# Reading a minibinder interface on aminopeptidase N, swap by swap

The target was aminopeptidase N from Parendozoicomonas, possibly a single domain of it: MKKDKQKVIGEELSDERLQSLLELEAEKGVDPDYFILMRAYRALRSHDFERFLTFFIEKGLKIDNKGPEGKTLAEEIAEHQHGEEYLTALQNVAA

The starting binder was an 86-residue miniprotein: SLEENLVFDSPEEAEKFFLNFAMDIMEEVHILEGESDEIDEEKAEKIFEKMKVLRKLFNRLKKNGDLDEYIIQDFYLTSSMVSDLQ

Predicted structure:
């Protein structure tokens, strides 16, 4: 039954898989740090995004680089319906 | 099937494509689940069609001996997320 599947399959990605996202190649004209961060935000559940951010910061990538519309990811998430946990995660590593 | 003329120069190129395609599906599921309490059936059906394509690619990579741990992890996570829409 569905009760038996609660934590096993879709719970999280491995640390190694999260670290591999740092190697994503940005589209032309898109800031590399922003691209990696934006793709992670859009694809990951908030728990994995929090873990991802630790690797992102360790590599020296910048959370406040701007995307094609001139906004940081944090500025874009502030307008999104379900962005609160992700925005908190970004704010925590910025401190 | 055969109309997806994807030719990869290397296993690494195939992996990059697979992982990116899986991430696109996960992203679409994530967005759809966050839009409302009711799942938009037309959008869900488009995701199901993409999942069929991902499964065909997975099986092709398996047949070619080109699976790796990242492909397997993303495939199972994506499958789980899509299954929850049904």
């Amino acid at each position: 039954m569905k009760k038996d599947k609660q934590k096993v399959i879709g719970e999280e990605l491995s640390d190694e898989r999260l670290q591999s996202l740092l190697e994503l190649e940005a589209e032309k004209g898109v800031d590399p740090d922003y691209f990696i961060l934006m793709r992670a935000y859009r694809a990951l559940r908030s728990h994995d995004f929090e873990r991802f951010l630790t690797f992102f910061i360790e590599k020296g990538l910048k959370i406040d680089n701007k995307g094609p519309e001139g906004k940081t990811l944090a500025e874009e998430i502030a307008e999104h319906q379900h962005g609160e946990e992700y925005l908190t995660a970004l704010q925590n590593v910025a401190a | 099937s055969l109309e997806e003329n994807l030719v990869f120069d290397s296993p690494e190129e195939a992996e990059k494509f697979f992982l990116n395609f899986a991430m696109d599906i996960m992203e679409e599921v994530h967005i759809l689940e966050g839009e409302s309490d009711e799942i938009d059936e037309e959008k869900a059906e488009k995701i199901f069609e993409k999942m069929k394509v991902l499964r065909k690619l997975f099986n092709r990579l398996k047949k070619n001996g080109d699976l790796d741990e990242y492909i397997i992890q993303d495939f199972y996570l994506t499958s789980s997320m899509v299954s929850d829409l049904q």

The site combined a helical surface of the target, including R17, L21, R39, R42 and A43, with nearby loop residues such as L13, S14, R45, Q81 and H82. The binder faced it with helices 1 and 3.

All structures and binding changes here were computed, and none was measured. Each swap was made in the binder and compared with the baseline, meaning the best design up to that point.

## Step 1: L19→D

With L19→D, predicted affinity went down. L19, on helix 1, had packed against the target's R17, and the variant had no reliable docked structure. Aspartate might seem a natural partner for arginine, but arginine also offers a hydrocarbon stem to pack on. Leucine probably covered that surface better than a short, charged side chain could.

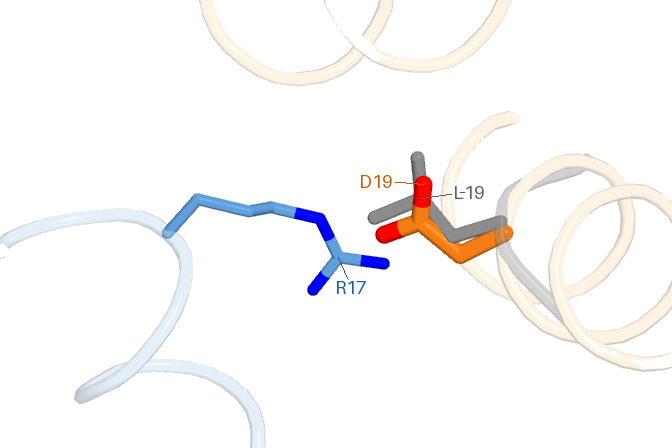
L19→D laid onto the earlier pose beside target R17, with the old side chain gray, the new one orange and target residues blue. These views use one predicted model apiece and draw its polar contacts as dashes; the text counts only contacts that most of the models share.

## Step 2: H30→Y

H30→Y probably left the binder holding the target less tightly. This helix 1 histidine had hydrogen-bonded to the backbone of target R42, and had both packed on and hydrogen-bonded to target Y86. The variant could not be placed with confidence. Tyrosine is longer and has its polar group at the tip, so it may have been unable to reproduce those bonds.

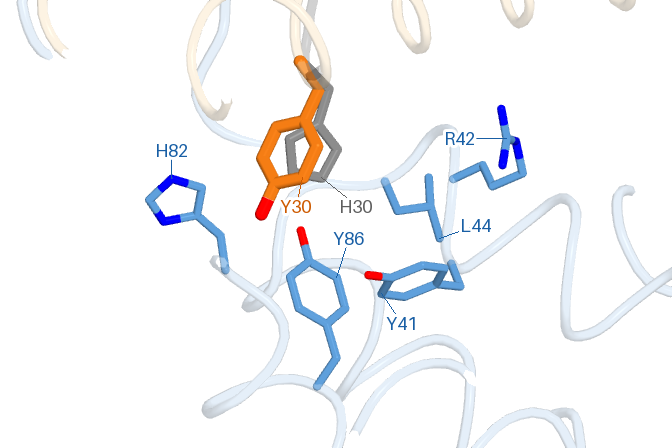
H30→Y overlaid on the earlier pose, with target Y41, R42, H82 and Y86.

## Step 3: E27→P

E27→P likely made a poorer binder than the baseline. E27 had packed against target R42 and formed a salt bridge with it, and no dependable pose emerged for the variant. Proline removes the charge and also tends to disrupt a helix, so this swap alone could not separate a lost contact from damage to helix 1.

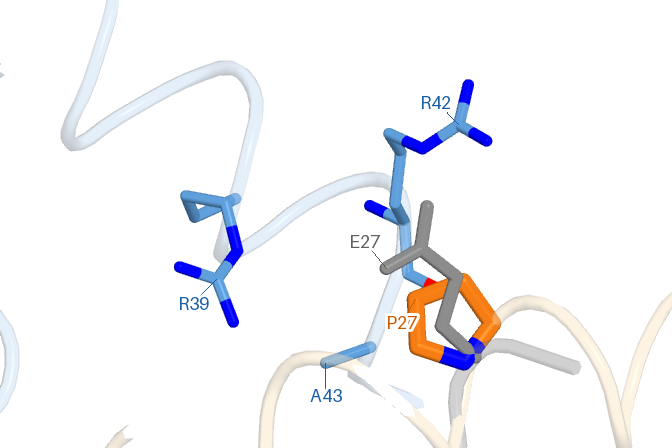
E27→P overlaid on the earlier pose, with target R39, R42 and A43.

## Step 4: E27→A

Carrying E27→A, the binder formed a weaker predicted interaction than the baseline, and its placement was again uncertain. Alanine sits comfortably in helices, so backbone strain was an unlikely cause. The simpler reading was that target R42 needed the glutamate's charge, its packing surface or both.

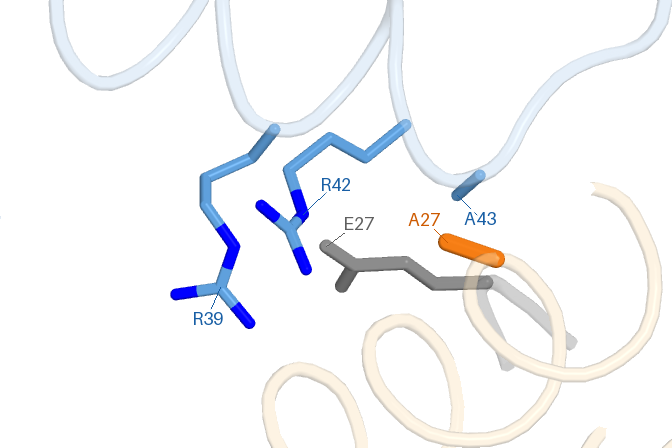
E27→A with target R39, R42 and A43.

## Step 5: D24→Y

Versus the baseline, the D24→Y variant was probably the weaker binder. D24, on helix 1, had made a salt bridge with target R39, whereas the variant had no well-defined binding mode. An aromatic ring can stack against arginine, but here it apparently could not make up for the lost negative charge.

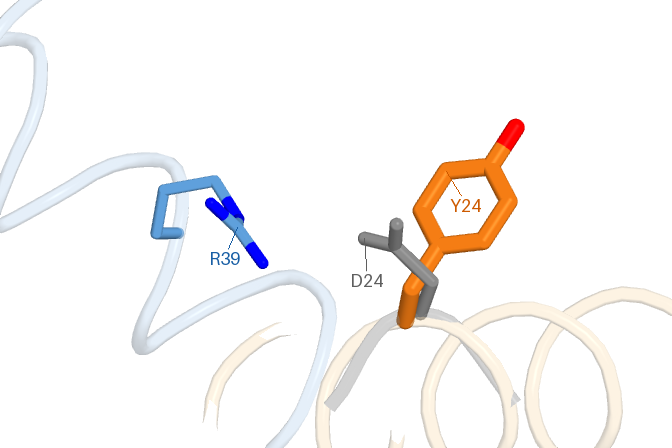
D24→Y overlaid on the earlier pose, with target R39.

## Step 6: E35→T

Predicted affinity fell with E35→T. E35, near the end of helix 1, had only grazed target Q81 and H82, yet the variant did not dock convincingly. Such faint contacts do not explain the result. Losing an acid near an arginine-rich site, or threonine's poorer fit in a helix, may have contributed.

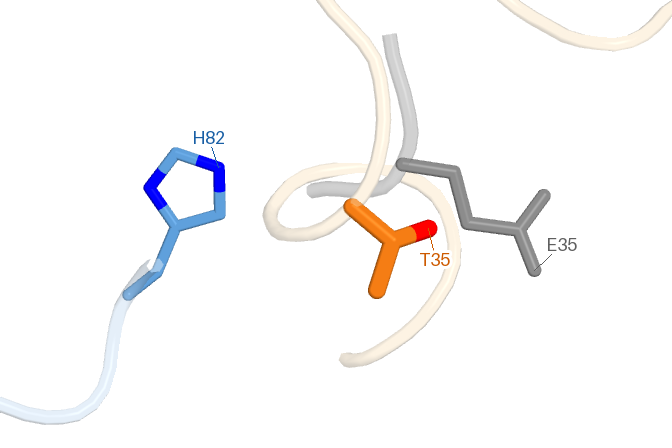
E35→T with target H82.

## Step 7: L19→V

L19→V probably loosened the binder's grip, and the modelled pose became unreliable. Unlike aspartate, valine kept the position hydrophobic, but it is shorter than leucine and branches right beside the backbone. Packing on target R17 therefore seemed to depend on reach and shape as well as on being nonpolar.

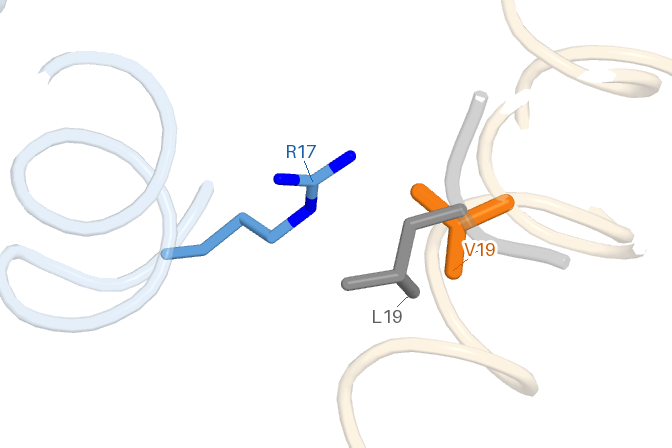
L19→V with target R17.

## Step 8: E27→S

The binder with E27→S was likely poorer than the baseline, and it lacked a trustworthy pose. Serine can hydrogen-bond, but it is short and neutral. Like proline and alanine, it could not supply glutamate's salt bridge to target R42, which suggested that a long acidic side chain was what suited this spot.

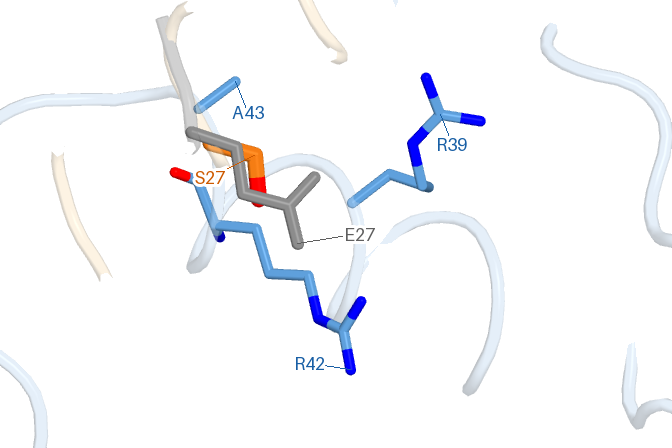
E27→S with target R39, R42 and A43.

## Step 9: L77→R

Carrying L77→R, the binder was predicted to interact more weakly than the baseline. L77, on helix 3, had packed against target L13, and the variant found no clear position on the target. Arginine would put a charge into a leucine-to-leucine contact, close to target R45, and either feature could have been costly.

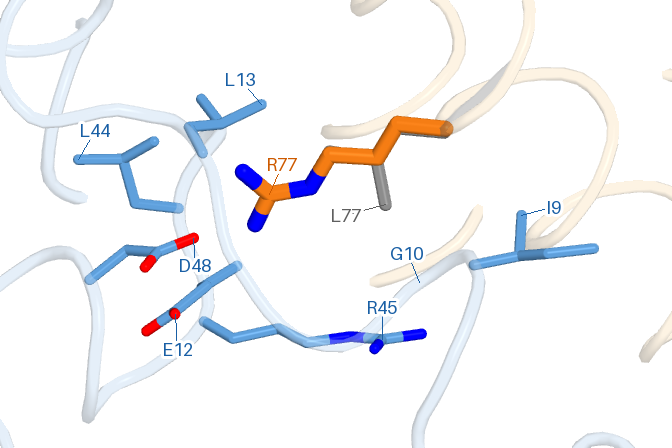
L77→R overlaid on the earlier pose, with target I9, L13, L44 and R45.

## Step 10: Y70→F

Against the baseline, the Y70→F variant was probably the stronger binder. Y70, on helix 3, had packed on target E16, R17 and S20 and hydrogen-bonded to the E16 backbone. Phenylalanine lost that bond but kept the same packing partners.

The ring thus appeared to be the useful part. A hydroxyl gives up water when it enters an interface, and its hydrogen bond may not have repaid that cost. Y70→F became the baseline.

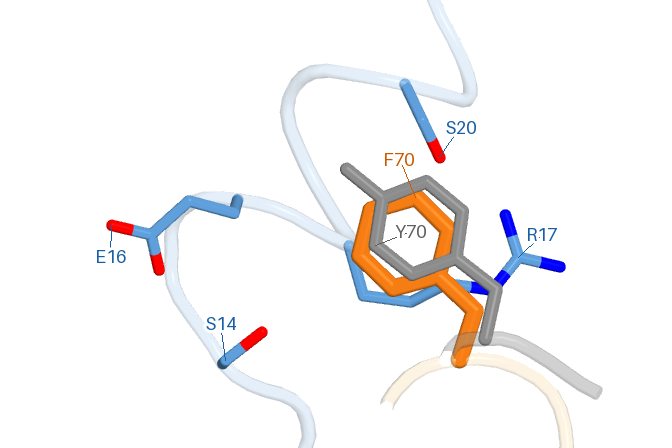
Y70→F with target S14, E16, R17 and S20.

## Step 11: L19→Y

With L19→Y, predicted affinity dropped sharply. Leucine had still been packing on target R17 in the new baseline, while the tyrosine variant gave no credible complex. After the shorter aspartate and valine, this result suggested that a bulkier residue did not fit either, perhaps because it crowded the target helix.

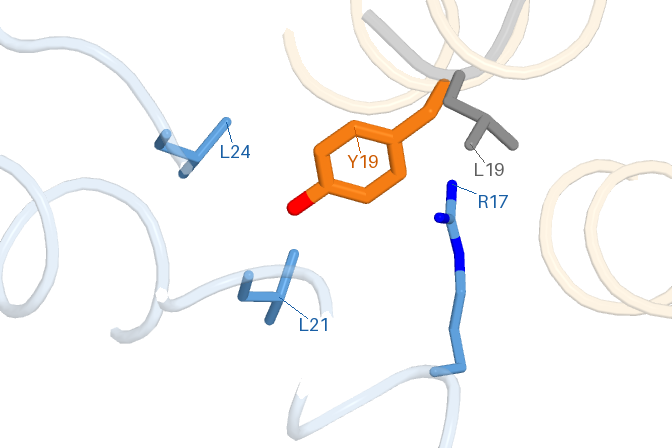
L19→Y with target R17, L21 and L24.

## Step 12: H30→W

H30→W probably left the binder much less tightly bound. In this baseline, H30 hydrogen-bonded to the backbone of target R42 and packed on R42 and L44. The variant's docking was too uncertain to read. Tryptophan has a ring NH to donate but, like tyrosine, it may have been too large for the space histidine occupied.

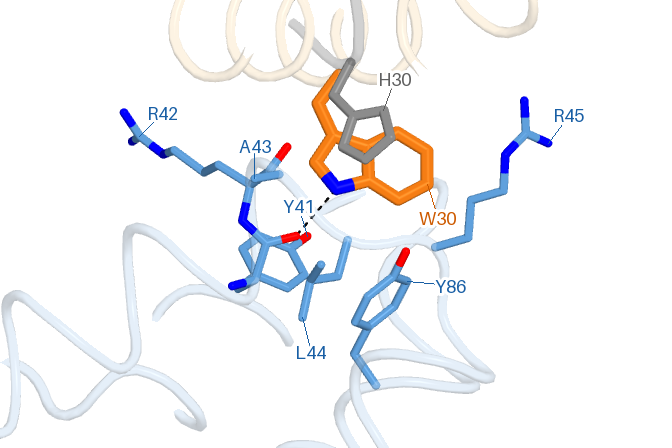
H30→W with target Y41, R42, L44 and Y86.

## Step 13: L19→F

L19→F likely made a far poorer binder than the baseline, again without a dependable pose. Phenylalanine has no hydroxyl, so that group alone could not account for the tyrosine result. Taken together, the swaps at this position pointed to leucine's particular size and shape as the best match for target R17.

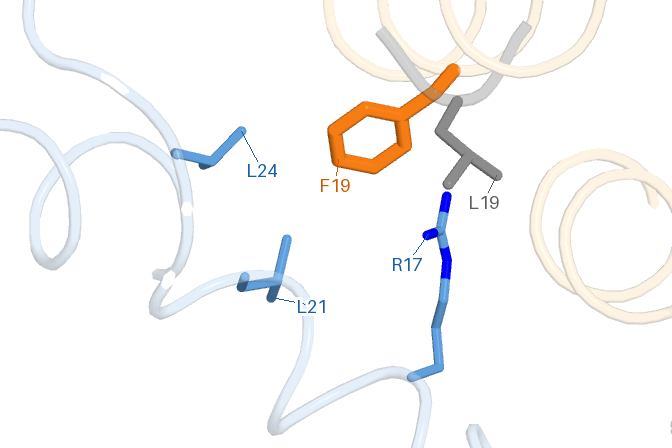
L19→F with target R17, L21 and L24.

## Step 14: F70→M

Carrying F70→M, the binder formed a weaker modelled interaction than the baseline. Methionine still packed on target E16 and R17 but lost S20. Elsewhere, the backbone of binder L19 gained a hydrogen bond to R17, and binder D74 gained packing on the same arginine.

Those additions evidently did not compensate. A flat, rigid ring probably covered this patch better than a flexible chain, and F70 stayed.

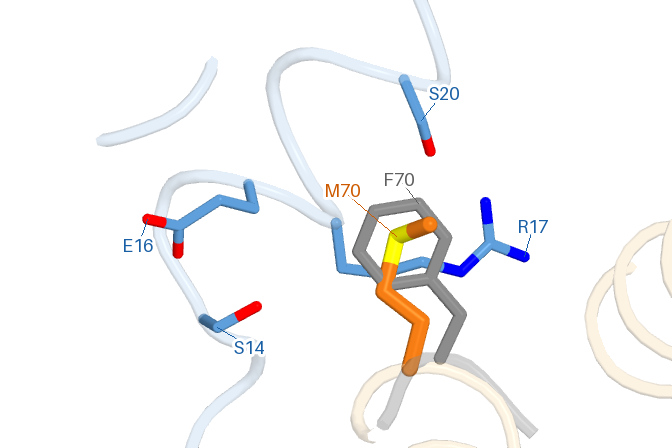
F70→M with target S14, E16, R17 and S20.

## Step 15: M23→E

Versus the baseline, the M23→E variant was probably a much weaker binder. M23, on helix 1, had packed on target L21 and R39, and the variant could not be docked reliably. Glutamate could in principle pair with R39, but it would also bring a charge up against L21, a likely penalty in a nonpolar contact.

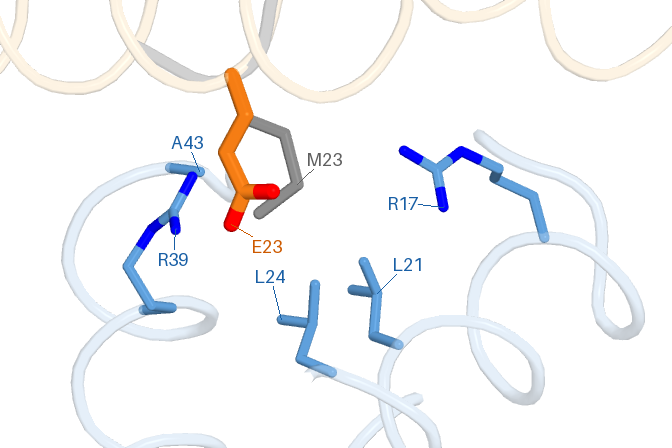
M23→E overlaid on the earlier pose, with target L21, L24, R39 and A43.

## Step 16: Q73→M

Predicted affinity fell steeply with Q73→M. Q73, on helix 3, had hydrogen-bonded to both the backbone and the side chain of target S14. No convincing pose remained after the swap. Methionine is similar in length but lacks the amide, so those bonds probably mattered, unlike the dispensable one made by binder Y70.

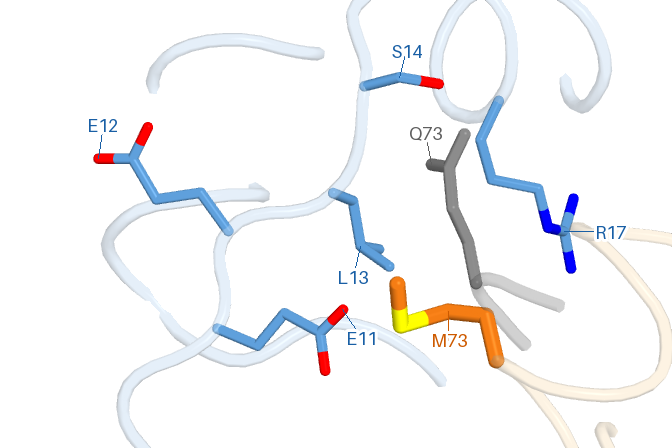
Q73→M with target L13, S14 and R17.

## Step 17: L85→K

L85→K probably left the binder holding on far less tightly. L85, at the end of helix 3, had made no consistent contact with the target, yet the variant's placement was unreliable. The contacts offer no explanation. Lysine might have disturbed the binder's own packing or added unwelcome positive charge, but both ideas are guesses.

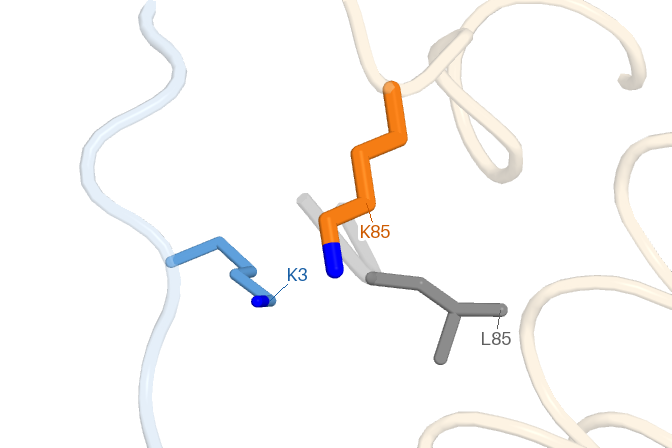
L85→K overlaid on the earlier pose, with target K3.

## Step 18: E33→R

E33→R likely made a better binder than the baseline. E33, near the end of helix 1, had just brushed target H82, and arginine made only faint contact with Q81 and H82. Meanwhile, binder H30 exchanged its hydrogen bond to the target's R42 backbone for one to target Y41.

Arginine's own contacts did not explain the gain, which may have come from this part of the helix settling differently. E33→R was carried forward with Y70→F.

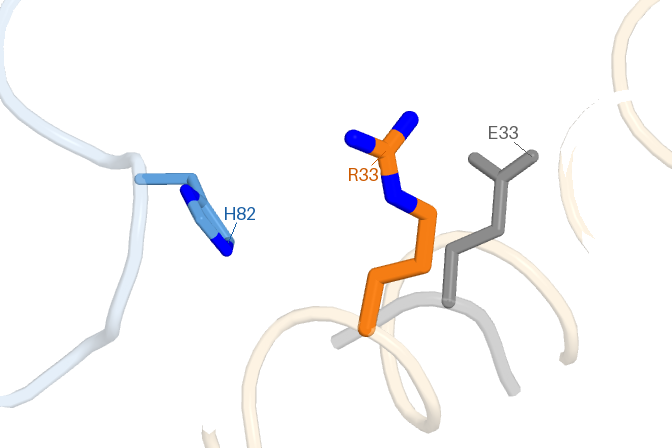
E33→R with target H82.

## Step 19: G34→V

Carrying G34→V, the binder formed a much stronger predicted interaction than the baseline. Glycine had only skimmed target Q81. Valine packed on target H82, and its backbone hydrogen-bonded to the backbones of Q81 and H82.

Nearby, binder H30 gained a hydrogen bond to the backbone of target Y41, and binder E35 gained packing on Y41 and a salt bridge with R42. On helix 3, L77 lost its packing on target R45. Valine adds nonpolar surface and restricts a backbone that glycine leaves flexible, which plausibly seated the end of helix 1 against the target loop. The swap was kept.

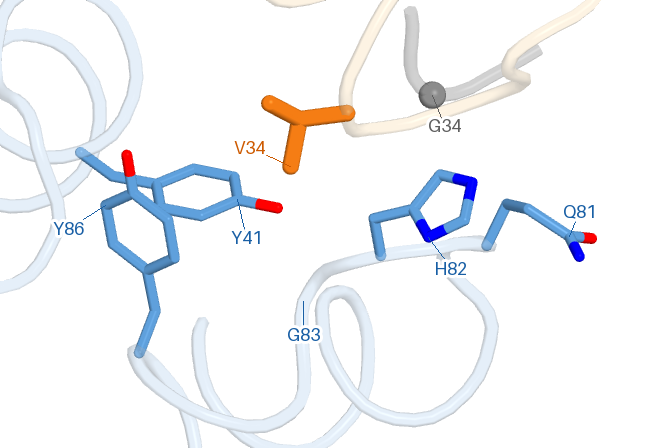
G34→V with target Y41, Q81, H82 and Y86.

## The resulting design

The best design carried E33→R/G34→V/Y70→F. It was predicted to bind far better than the start, with a confidently modelled interface.

Its sequence was: SLEENLVFDSPEEAEKFFLNFAMDIMEEVHILRVESDEIDEEKAEKIFEKMKVLRKLFNRLKKNGDLDEFIIQDFYLTSSMVSDLQ

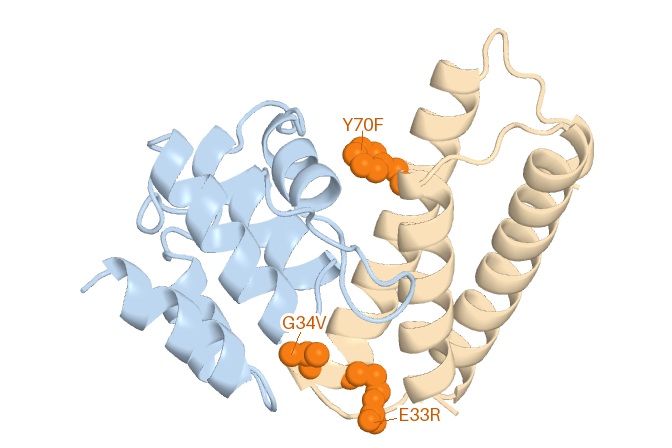
The final complex, with the target pale blue, the binder pale orange and the side chains that differ from the start as orange spheres.

## What this target wants from a binder

The predictions favored acids facing the target's arginines. On helix 1, binder D24 paired with R39, E27 with R39 and R42, and E35 with R42, and every neutral replacement tried at these positions lowered predicted binding. On helix 3, D74 paired with target R17 and D84 with R45, though neither was varied.

They also favored nonpolar side chains of the right shape: leucine at 19 against target R17, methionine at 23 against L21, phenylalanine at 70 across E16, R17 and S20, and leucine at 77 against L13. Among the polar contacts, they preferred a compact histidine at 30 near target Y41 and R42, and glutamine at 73 for S14. At the end of helix 1, valine at 34 suited the target's Q81 and H82 loop, while arginine at 33 helped for less obvious reasons.

The predictions argued against charges at binder positions 19, 23 and 77, even with a target arginine close by. They also disfavored large rings at 19 or 30, shortening L19, and removing the ring at 70 or the amide at 73. Finally, as E35 and L85 suggested, a binder residue with little or no target contact was not necessarily safe to swap.